Biochemist: The target is a NETI motif-containing protein from Bacillaceae: MKPKKQTFEVGANETISDCLARMEREGYRPVRRIEKPVFAQKNSKAEPKYVRQRIVFEGIRTDGNDFA

The starting binder is an antibody Fv: VH: QVQLVQSGAEVKKPGASVKVSCKASGYTSTKGNINWMRQAPGQGLEWMGWISPKSGKTTYADKFQGRVTFTLDTSISTAYMELSRLRSDDTAVYYCARPDPGYYSWVISKWGQGTLVTVSS VL: DVVMTQSPLSLPVTLGQPASISCRSSQSSLESELFGLLHWYLQKPGQSPQLLIYLIDVRAWGVPDRFSGSGSGTDFTLKISRVEAEDVGVYYCMQEGLKTRTFGQGTKLEIK

Predicted starting complex, target first:
Amino acid sequence: MKPKKQTFEVGANETISDCLARMEREGYRPVRRIEKPVFAQKNSKAEPKYVRQRIVFEGIRTDGNDFA
Amino acid sequence: QVQLVQSGAEVKKPGASVKVSCKASGYTSTKGNINWMRQAPGQGLEWMGWISPKSGKTTYADKFQGRVTFTLDTSISTAYMELSRLRSDDTAVYYCARPDPGYYSWVISKWGQGTLVTVSS
Amino acid sequence: DVVMTQSPLSLPVTLGQPASISCRSSQSSLESELFGLLHWYLQKPGQSPQLLIYLIDVRAWGVPDRFSGSGSGTDFTLKISRVEAEDVGVYYCMQEGLKTRTFGQGTKLEIK
């Protein structure tokens, strides 16, 4: 049985539209969008550098109209 | 493509009720809630609530709770909004809106043409 | 209750110039999170509203790429890189909650 709430991350090689389509196919409606910056370091002494935004959707299980 | 056609303009007295229809033509489905909004003259949009065409379940905005009723007649693909105990400040254009089949089932993208309801004392 | 505050309420713009519309939600969120249920609608004179942008920054079908959306936390922005005559109308943000919807007051864009 699929969970009532589930998170869906937009992959680095995936568009927002691809992620939303995947959510719809799995029976989830997006109810929240979370963006967090991703940082990386060349080594432990280098200053962290911004890389990209990590986009995560929170989904609620639904029949397309109402929450399950 | 879905087209939403609403009933014609109405003039009502205070204390009366009005029932606006919203008929879907073309492709229709039970996916996506039918939303109702209104817009008083010269004012912004106000959400009134929605009804699920799949379950018949309704949600009403707090401001309208107890005065508005949404219903469906699925046999003719028509949704109804009834607003009772009308006041002069209920004068507005009333809109129905729902997802277009070319979008996800939760994206409100198709709007009816609007129905002017005038409440005159 | 959630309140969506738009600014400016009136936006006269010269053709070909950029325009920017702000929308602020009274609903607070965690600093590192965005609510991703903010949408933009355009109501051209004499017309029903039309979907312009959904989920902060996704353009609706047929919307030109000179329109863009952005936002984080409770602050959201719609930008038009070069205003054209067909862009005249009232712009509304709308925050979609779990079971509710709230529109901003609207921003009237007009050519000066």

How does it sit?

Structural biologist: The structures and binding effects are computed, not measured, and could be mistaken. Numbering is sequential along each chain; H: and L: mark the heavy and light chains, and target residues have no prefix. CDR-H1 and CDR-H2 hold the target loop around N65 and D66, while CDR-H3 lies against the helix bearing L20, A21 and E24. The light chain covers the strand from R29 to R33.

Biochemist: Take P to L at position H:53 with E to D at position L:33. The old residues graze N65 and I34, respectively. Would this be a step backward?

Structural biologist: No, the prediction is more like standing still, so the start remains the baseline. H:L53 has no lasting contact, and L:D33 brushes R32. Three hydrogen bonds from CDR-H1 to N65 disappear; the contacts don't explain why that costs so little.

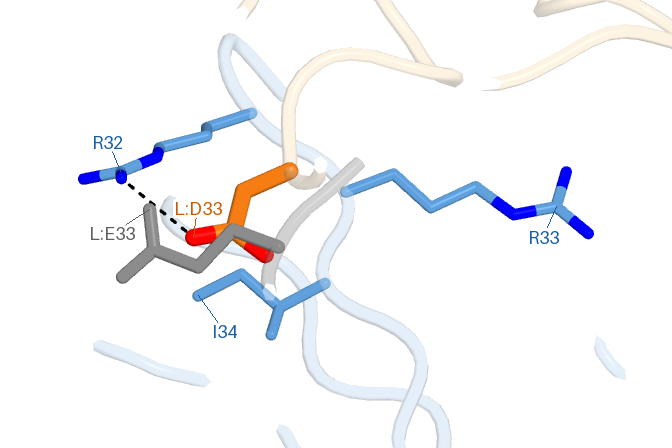
E to D at position L:33 near R32, R33 and I34, with the old side chain gray, the new orange and target residues blue. Throughout, dashed lines are the polar contacts of just the one model drawn; the text goes by what most predictions agree on, which may be fewer bonds.

Biochemist: L:L37 rests against P30 and V31. Is L to Y at position L:37 an upgrade over the baseline?

Structural biologist: No, it's a predicted downgrade. The mutant cannot be placed reliably on the target. Perhaps a space that suits leucine cannot take the longer, rigid ring.

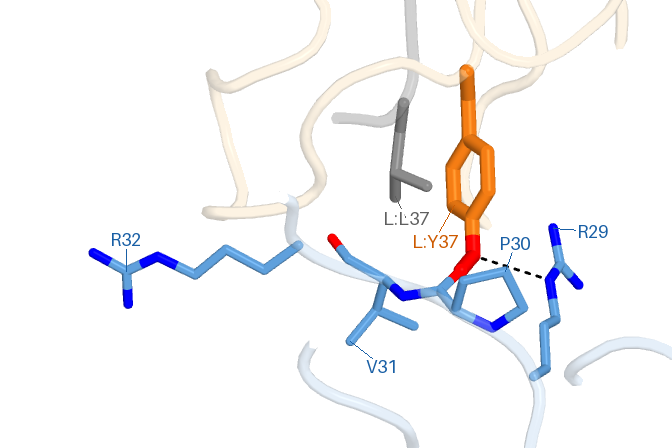
L to Y at position L:37, beside target residues R29 to R32.

Biochemist: Next come S to D at position H:55 and S to D at position H:105. The first serine hydrogen-bonds to D66, the second to E24 through both backbone and side chain. Is the interaction likely to be reinforced?

Structural biologist: No, it's predicted to be undermined. No dependable pose emerges. Each mutation puts a negative charge where an acidic partner sits, so repulsion is plausible at either site.

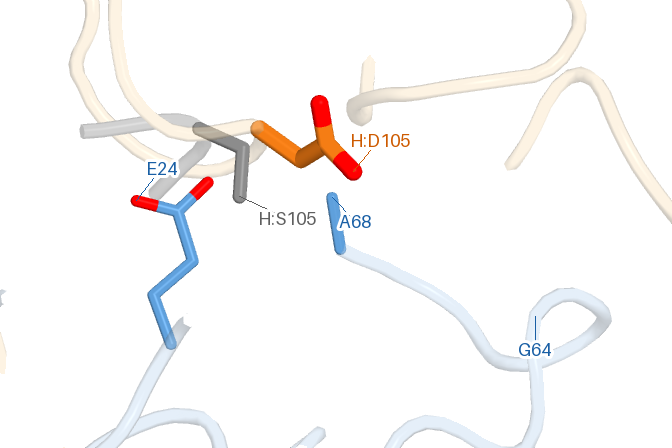
S to D at position H:105, with target E24, G64 and A68.

Biochemist: How would you classify L to F at position L:37 with E to A at position L:96? The leucine contacts P30 and V31, and the glutamate forms a salt bridge with R29.

Structural biologist: Predicted binding is decreased, and the pose is uncertain. Another ring at L:37 may crowd the strand, but alanine also removes a polar side chain, and I can't separate the effects.

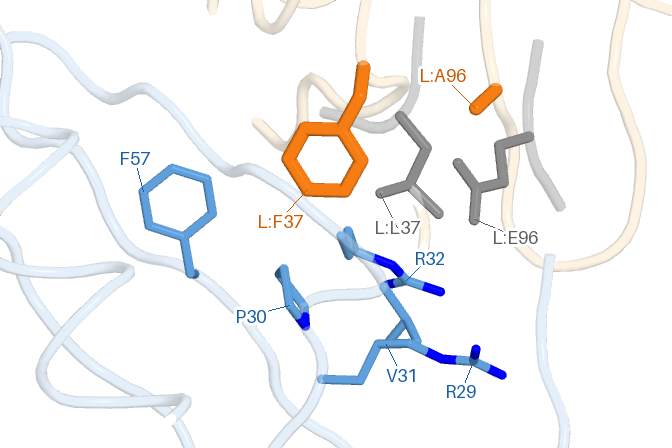
L to F at position L:37 and E to A at position L:96, with target R29 to R32 and F57.

Biochemist: H:W106 lies against R29 and P30, while L:F35 skims R32 and R33. Does W to Y at position H:106, with F to Q at position L:35, weaken the interaction?

Structural biologist: No, the modelled interaction is essentially unaffected. The pose shifts: H:Y106 meets R29, T62, F67 and A68, L:Q35 grazes V31 and R32, and H:Y104 reaches P30. That packing may offset the loss of CDR-H1's hydrogen bonds to N65.

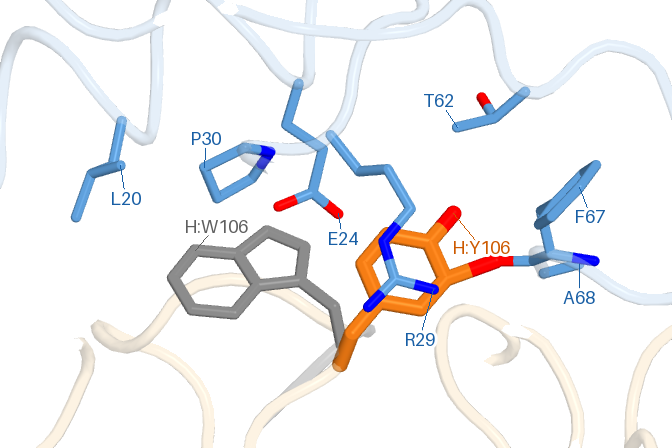
W to Y at position H:106, among target residues including R29, P30, T62 and F67.

Biochemist: Is the binder improved by V in place of L, that is, L to V at position L:34? The leucine only brushes R32, R33 and I34.

Structural biologist: It appears not; predicted binding stays level. Valine makes no steady contact, and H:S52 loses its hydrogen bond to N65. The leucine's glancing contacts probably contribute little.

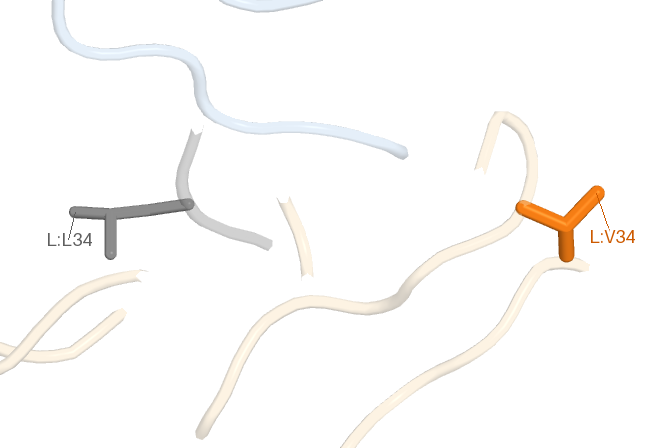
L to V at position L:34, with the old binder laid onto the new pose.

Biochemist: Would F to Q at position L:35 alone, replacing the ring that skims R32 and R33, be a step backward?

Structural biologist: No, it stands still in the predictions. Glutamine finds no stable partner, suggesting this position is peripheral. The baseline is still the starting design.

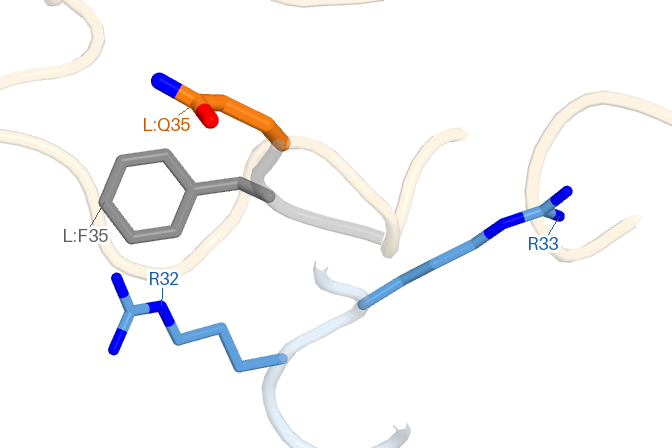
F to Q at position L:35, near target R32 and R33.

Biochemist: Consider T to H at position H:30 with L to D at position L:37. The threonine's backbone bonds to N65, and the leucine covers P30 and V31. Is this an upgrade?

Structural biologist: No, it's computed to be a downgrade, with no trustworthy pose. Burying a charge against nonpolar proline and valine is probably costly, though the histidine may contribute.

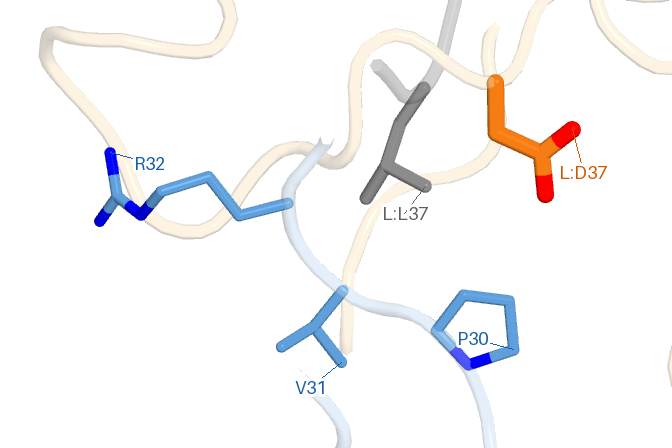
L to D at position L:37, with target P30, V31 and R32.

Biochemist: H:K57 grazes D66, and L:E96 pairs with R29. Is the interaction likely to be reinforced by K to R at position H:57 with E to Q at position L:96?

Structural biologist: Yes, it's predicted to be reinforced, and this mutant becomes the baseline. H:R57 forms a salt bridge with D66, which H:W50 now also contacts. L:Q96 only brushes R29 and A68, but the backbone of L:L98 gains a hydrogen bond to R29. These gains may outweigh the lost salt bridge, though neither mutation can take sole credit.

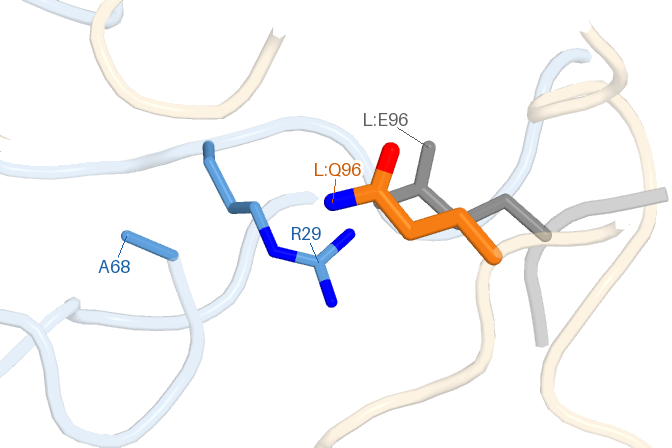
E to Q at position L:96, with target R29 and A68.

Biochemist: Classify Y to L at position H:104 with L to V at position L:98. The tyrosine bonds to the S17 backbone and lies on L20 and E24. The leucine touches F67, and its backbone bonds to R29.

Structural biologist: Expected binding is decreased. Without a reliable pose, I can only infer that the smaller side chains cover the helix or F67 less well.

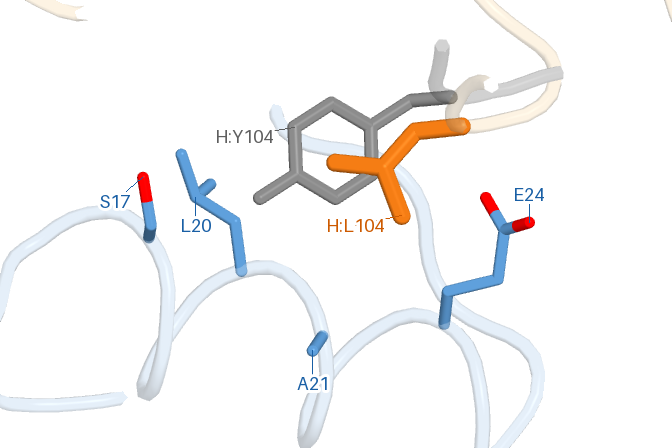
Y to L at position H:104, with target S17, L20, A21 and E24.

Biochemist: L:S29 has no consistent target contact. Does S to L at position L:29 weaken the interaction?

Structural biologist: No, the modelled interaction tightens, and the mutation joins the baseline. The leucine itself just grazes R32. However, L:L30 gains a backbone hydrogen bond to R32 and contact with I34, and L:L37 reaches R32, while H:W50 leaves D66. The benefit is probably indirect, through how CDR-L1 settles against the strand.

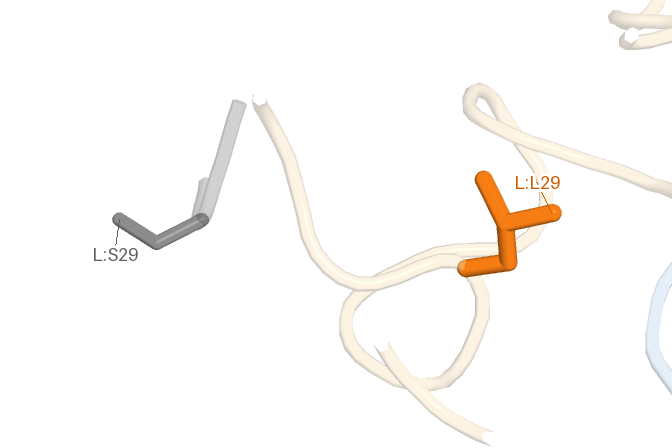
S to L at position L:29, with the old binder laid onto the new pose.

Biochemist: Is the binder improved by Y to G at position H:103 with Y to F at position H:104? The first tyrosine has no steady partner; the second rests on L20 and E24.

Structural biologist: It appears so in the predictions, and both are carried forward. H:G103 brushes E24, and H:F104 covers L20, A21 and E24. H:S105 gains a backbone bond to E24, H:N33 packs against N65 and H:W50 returns to D66, although L:L30 leaves I34. Glycine's flexibility, the less polar ring, or both may seat CDR-H3 better.

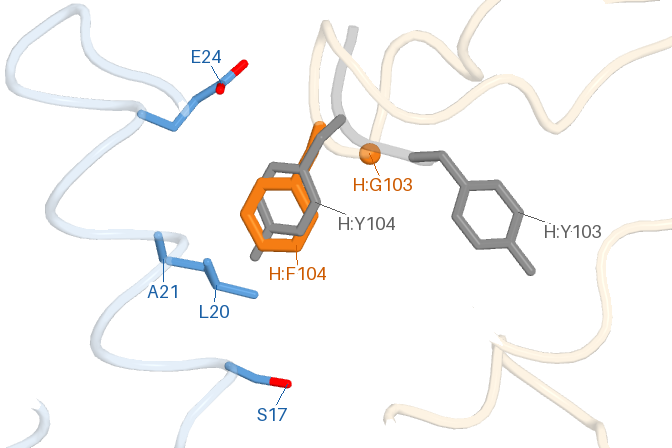
Y to G at position H:103 and Y to F at position H:104, with target S17, L20, A21 and E24.

Biochemist: L:L29 lightly touches R32, and L:Q96 skims R29 and A68. Would L to P at position L:29 with Q to E at position L:96 be a step backward?

Structural biologist: Yes, predicted binding worsens. Proline still grazes R32 and the salt bridge to R29 returns, but L:R101 now sits near that like-charged arginine. L:G97 loses its backbone bond to R29, L:L37 leaves P30, and H:W50 leaves D66. Either mutation might disturb the loops by more than a salt bridge repays.

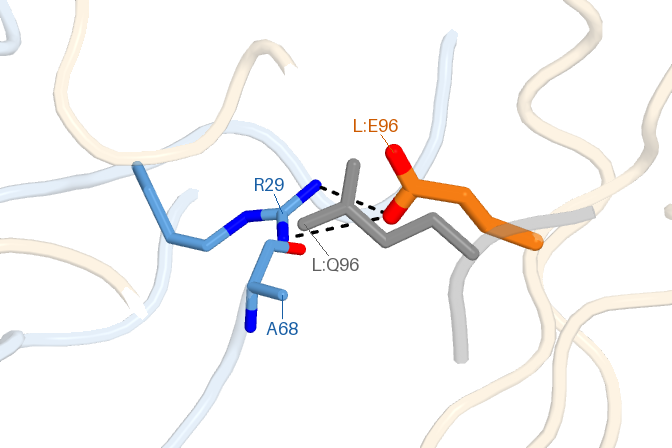
Q to E at position L:96, with target R29 and A68.

Biochemist: Is L to G at position L:30 with R to W at position L:101 an upgrade? The leucine's backbone bonds to R32, and the arginine bonds to the A68 backbone.

Structural biologist: No, it's a computed downgrade. Glycine keeps the R32 bond, but tryptophan merely brushes A68. H:N33 and H:W50 pick up F67, H:W50 also meets A68, and CDR-H1 loses its hydrogen bonds to N65. The bulky ring may displace the target loop, or glycine may loosen CDR-L1.

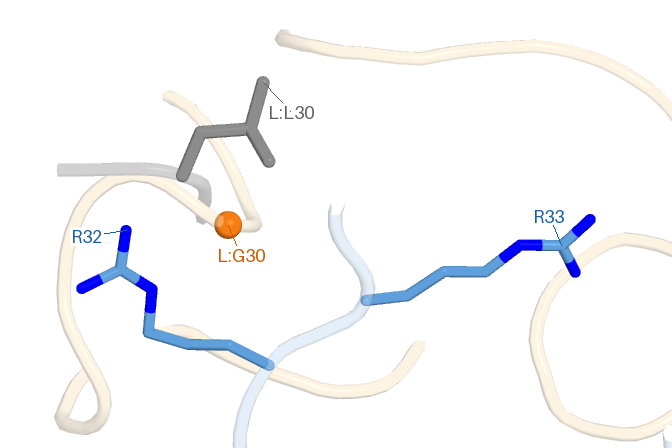
L to G at position L:30, near target R32 and R33.

Biochemist: H:S105 bonds twice to E24, and L:L37 sits on P30 and V31. Is the interaction likely to be reinforced by S to D at position H:105 with L to S at position L:37?

Structural biologist: No, it's predicted to be severely undermined, and no credible pose emerges. Repulsion from E24 and lost nonpolar packing probably compound each other.

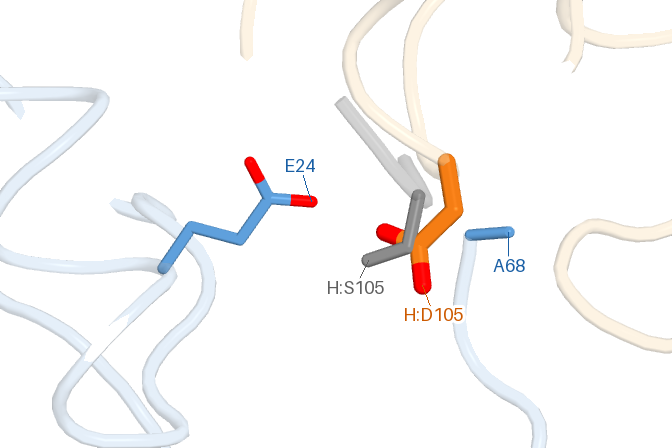
S to D at position H:105, with target E24 and A68.

Biochemist: Classify G to P at position H:103 with F to H at position H:104. The glycine grazes E24, and the phenylalanine covers L20, A21 and E24.

Structural biologist: Computed binding is decreased. H:P103 meets A21 and H:H104 makes a backbone bond to E24, but the ring's packing is gone, as are CDR-H1's hydrogen bonds to N65. A stiffer loop or a more polar ring may fit the helix poorly.

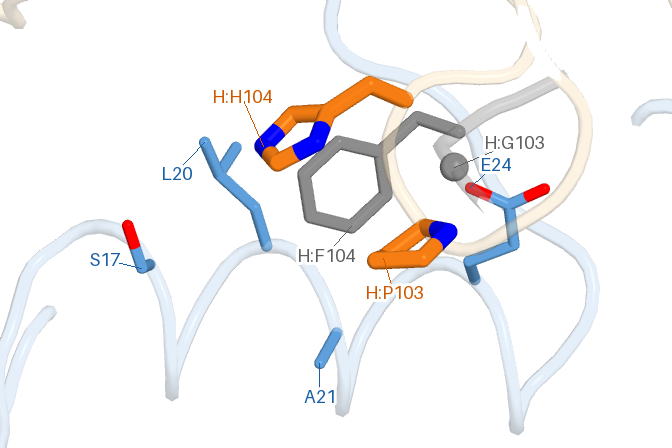
G to P at position H:103 and F to H at position H:104, with target S17, L20, A21 and E24.

Biochemist: Which design comes out best overall?

Structural biologist: The one carrying H:R57, H:G103, H:F104, L:L29 and L:Q96: VH: QVQLVQSGAEVKKPGASVKVSCKASGYTSTKGNINWMRQAPGQGLEWMGWISPKSGRTTYADKFQGRVTFTLDTSISTAYMELSRLRSDDTAVYYCARPDPGGFSWVISKWGQGTLVTVSS VL: DVVMTQSPLSLPVTLGQPASISCRSSQSLLESELFGLLHWYLQKPGQSPQLLIYLIDVRAWGVPDRFSGSGSGTDFTLKISRVEAEDVGVYYCMQQGLKTRTFGQGTKLEIK

It is predicted to bind far better than the start, with moderate confidence in its interface.

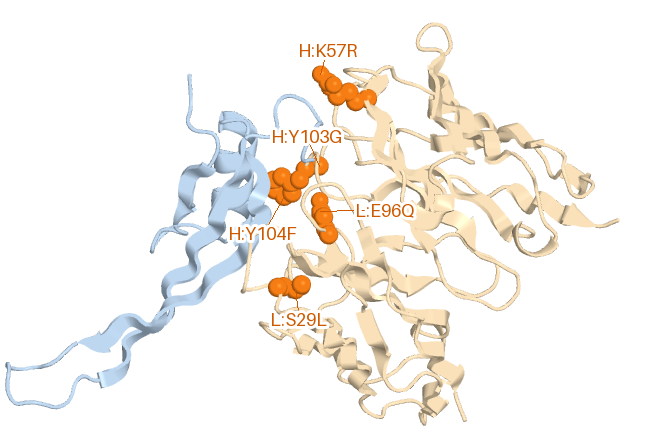
The final complex, with the target pale blue, the binder pale orange and side chains that differ from the start as orange spheres.

Biochemist: What does this target want from a binder?

Structural biologist: The predictions favor a hold on three patches. On the helix, they favor phenylalanine at H:104 beside glycine at H:103, a small hydrogen-bond donor at H:105 for E24, and an aromatic at H:106. On the loop, they favor hydrogen bonds from CDR-H1 and H:S52 to N65, with arginine at H:57 facing D66. On the strand, they favor leucine at L:37 over P30 and V31, leucine at L:29, neutral glutamine at L:96, and backbone bonds to R29 and R32. L:L55 and L:D57 also hold R33, though no mutant probes them.

They disfavor acids facing E24 or D66, rings or small polar residues at L:37, and leucine or histidine at H:104. Most of these preferences come from paired mutations, so the clearest single-position lessons are to install leucine at L:29 and avoid tyrosine at L:37.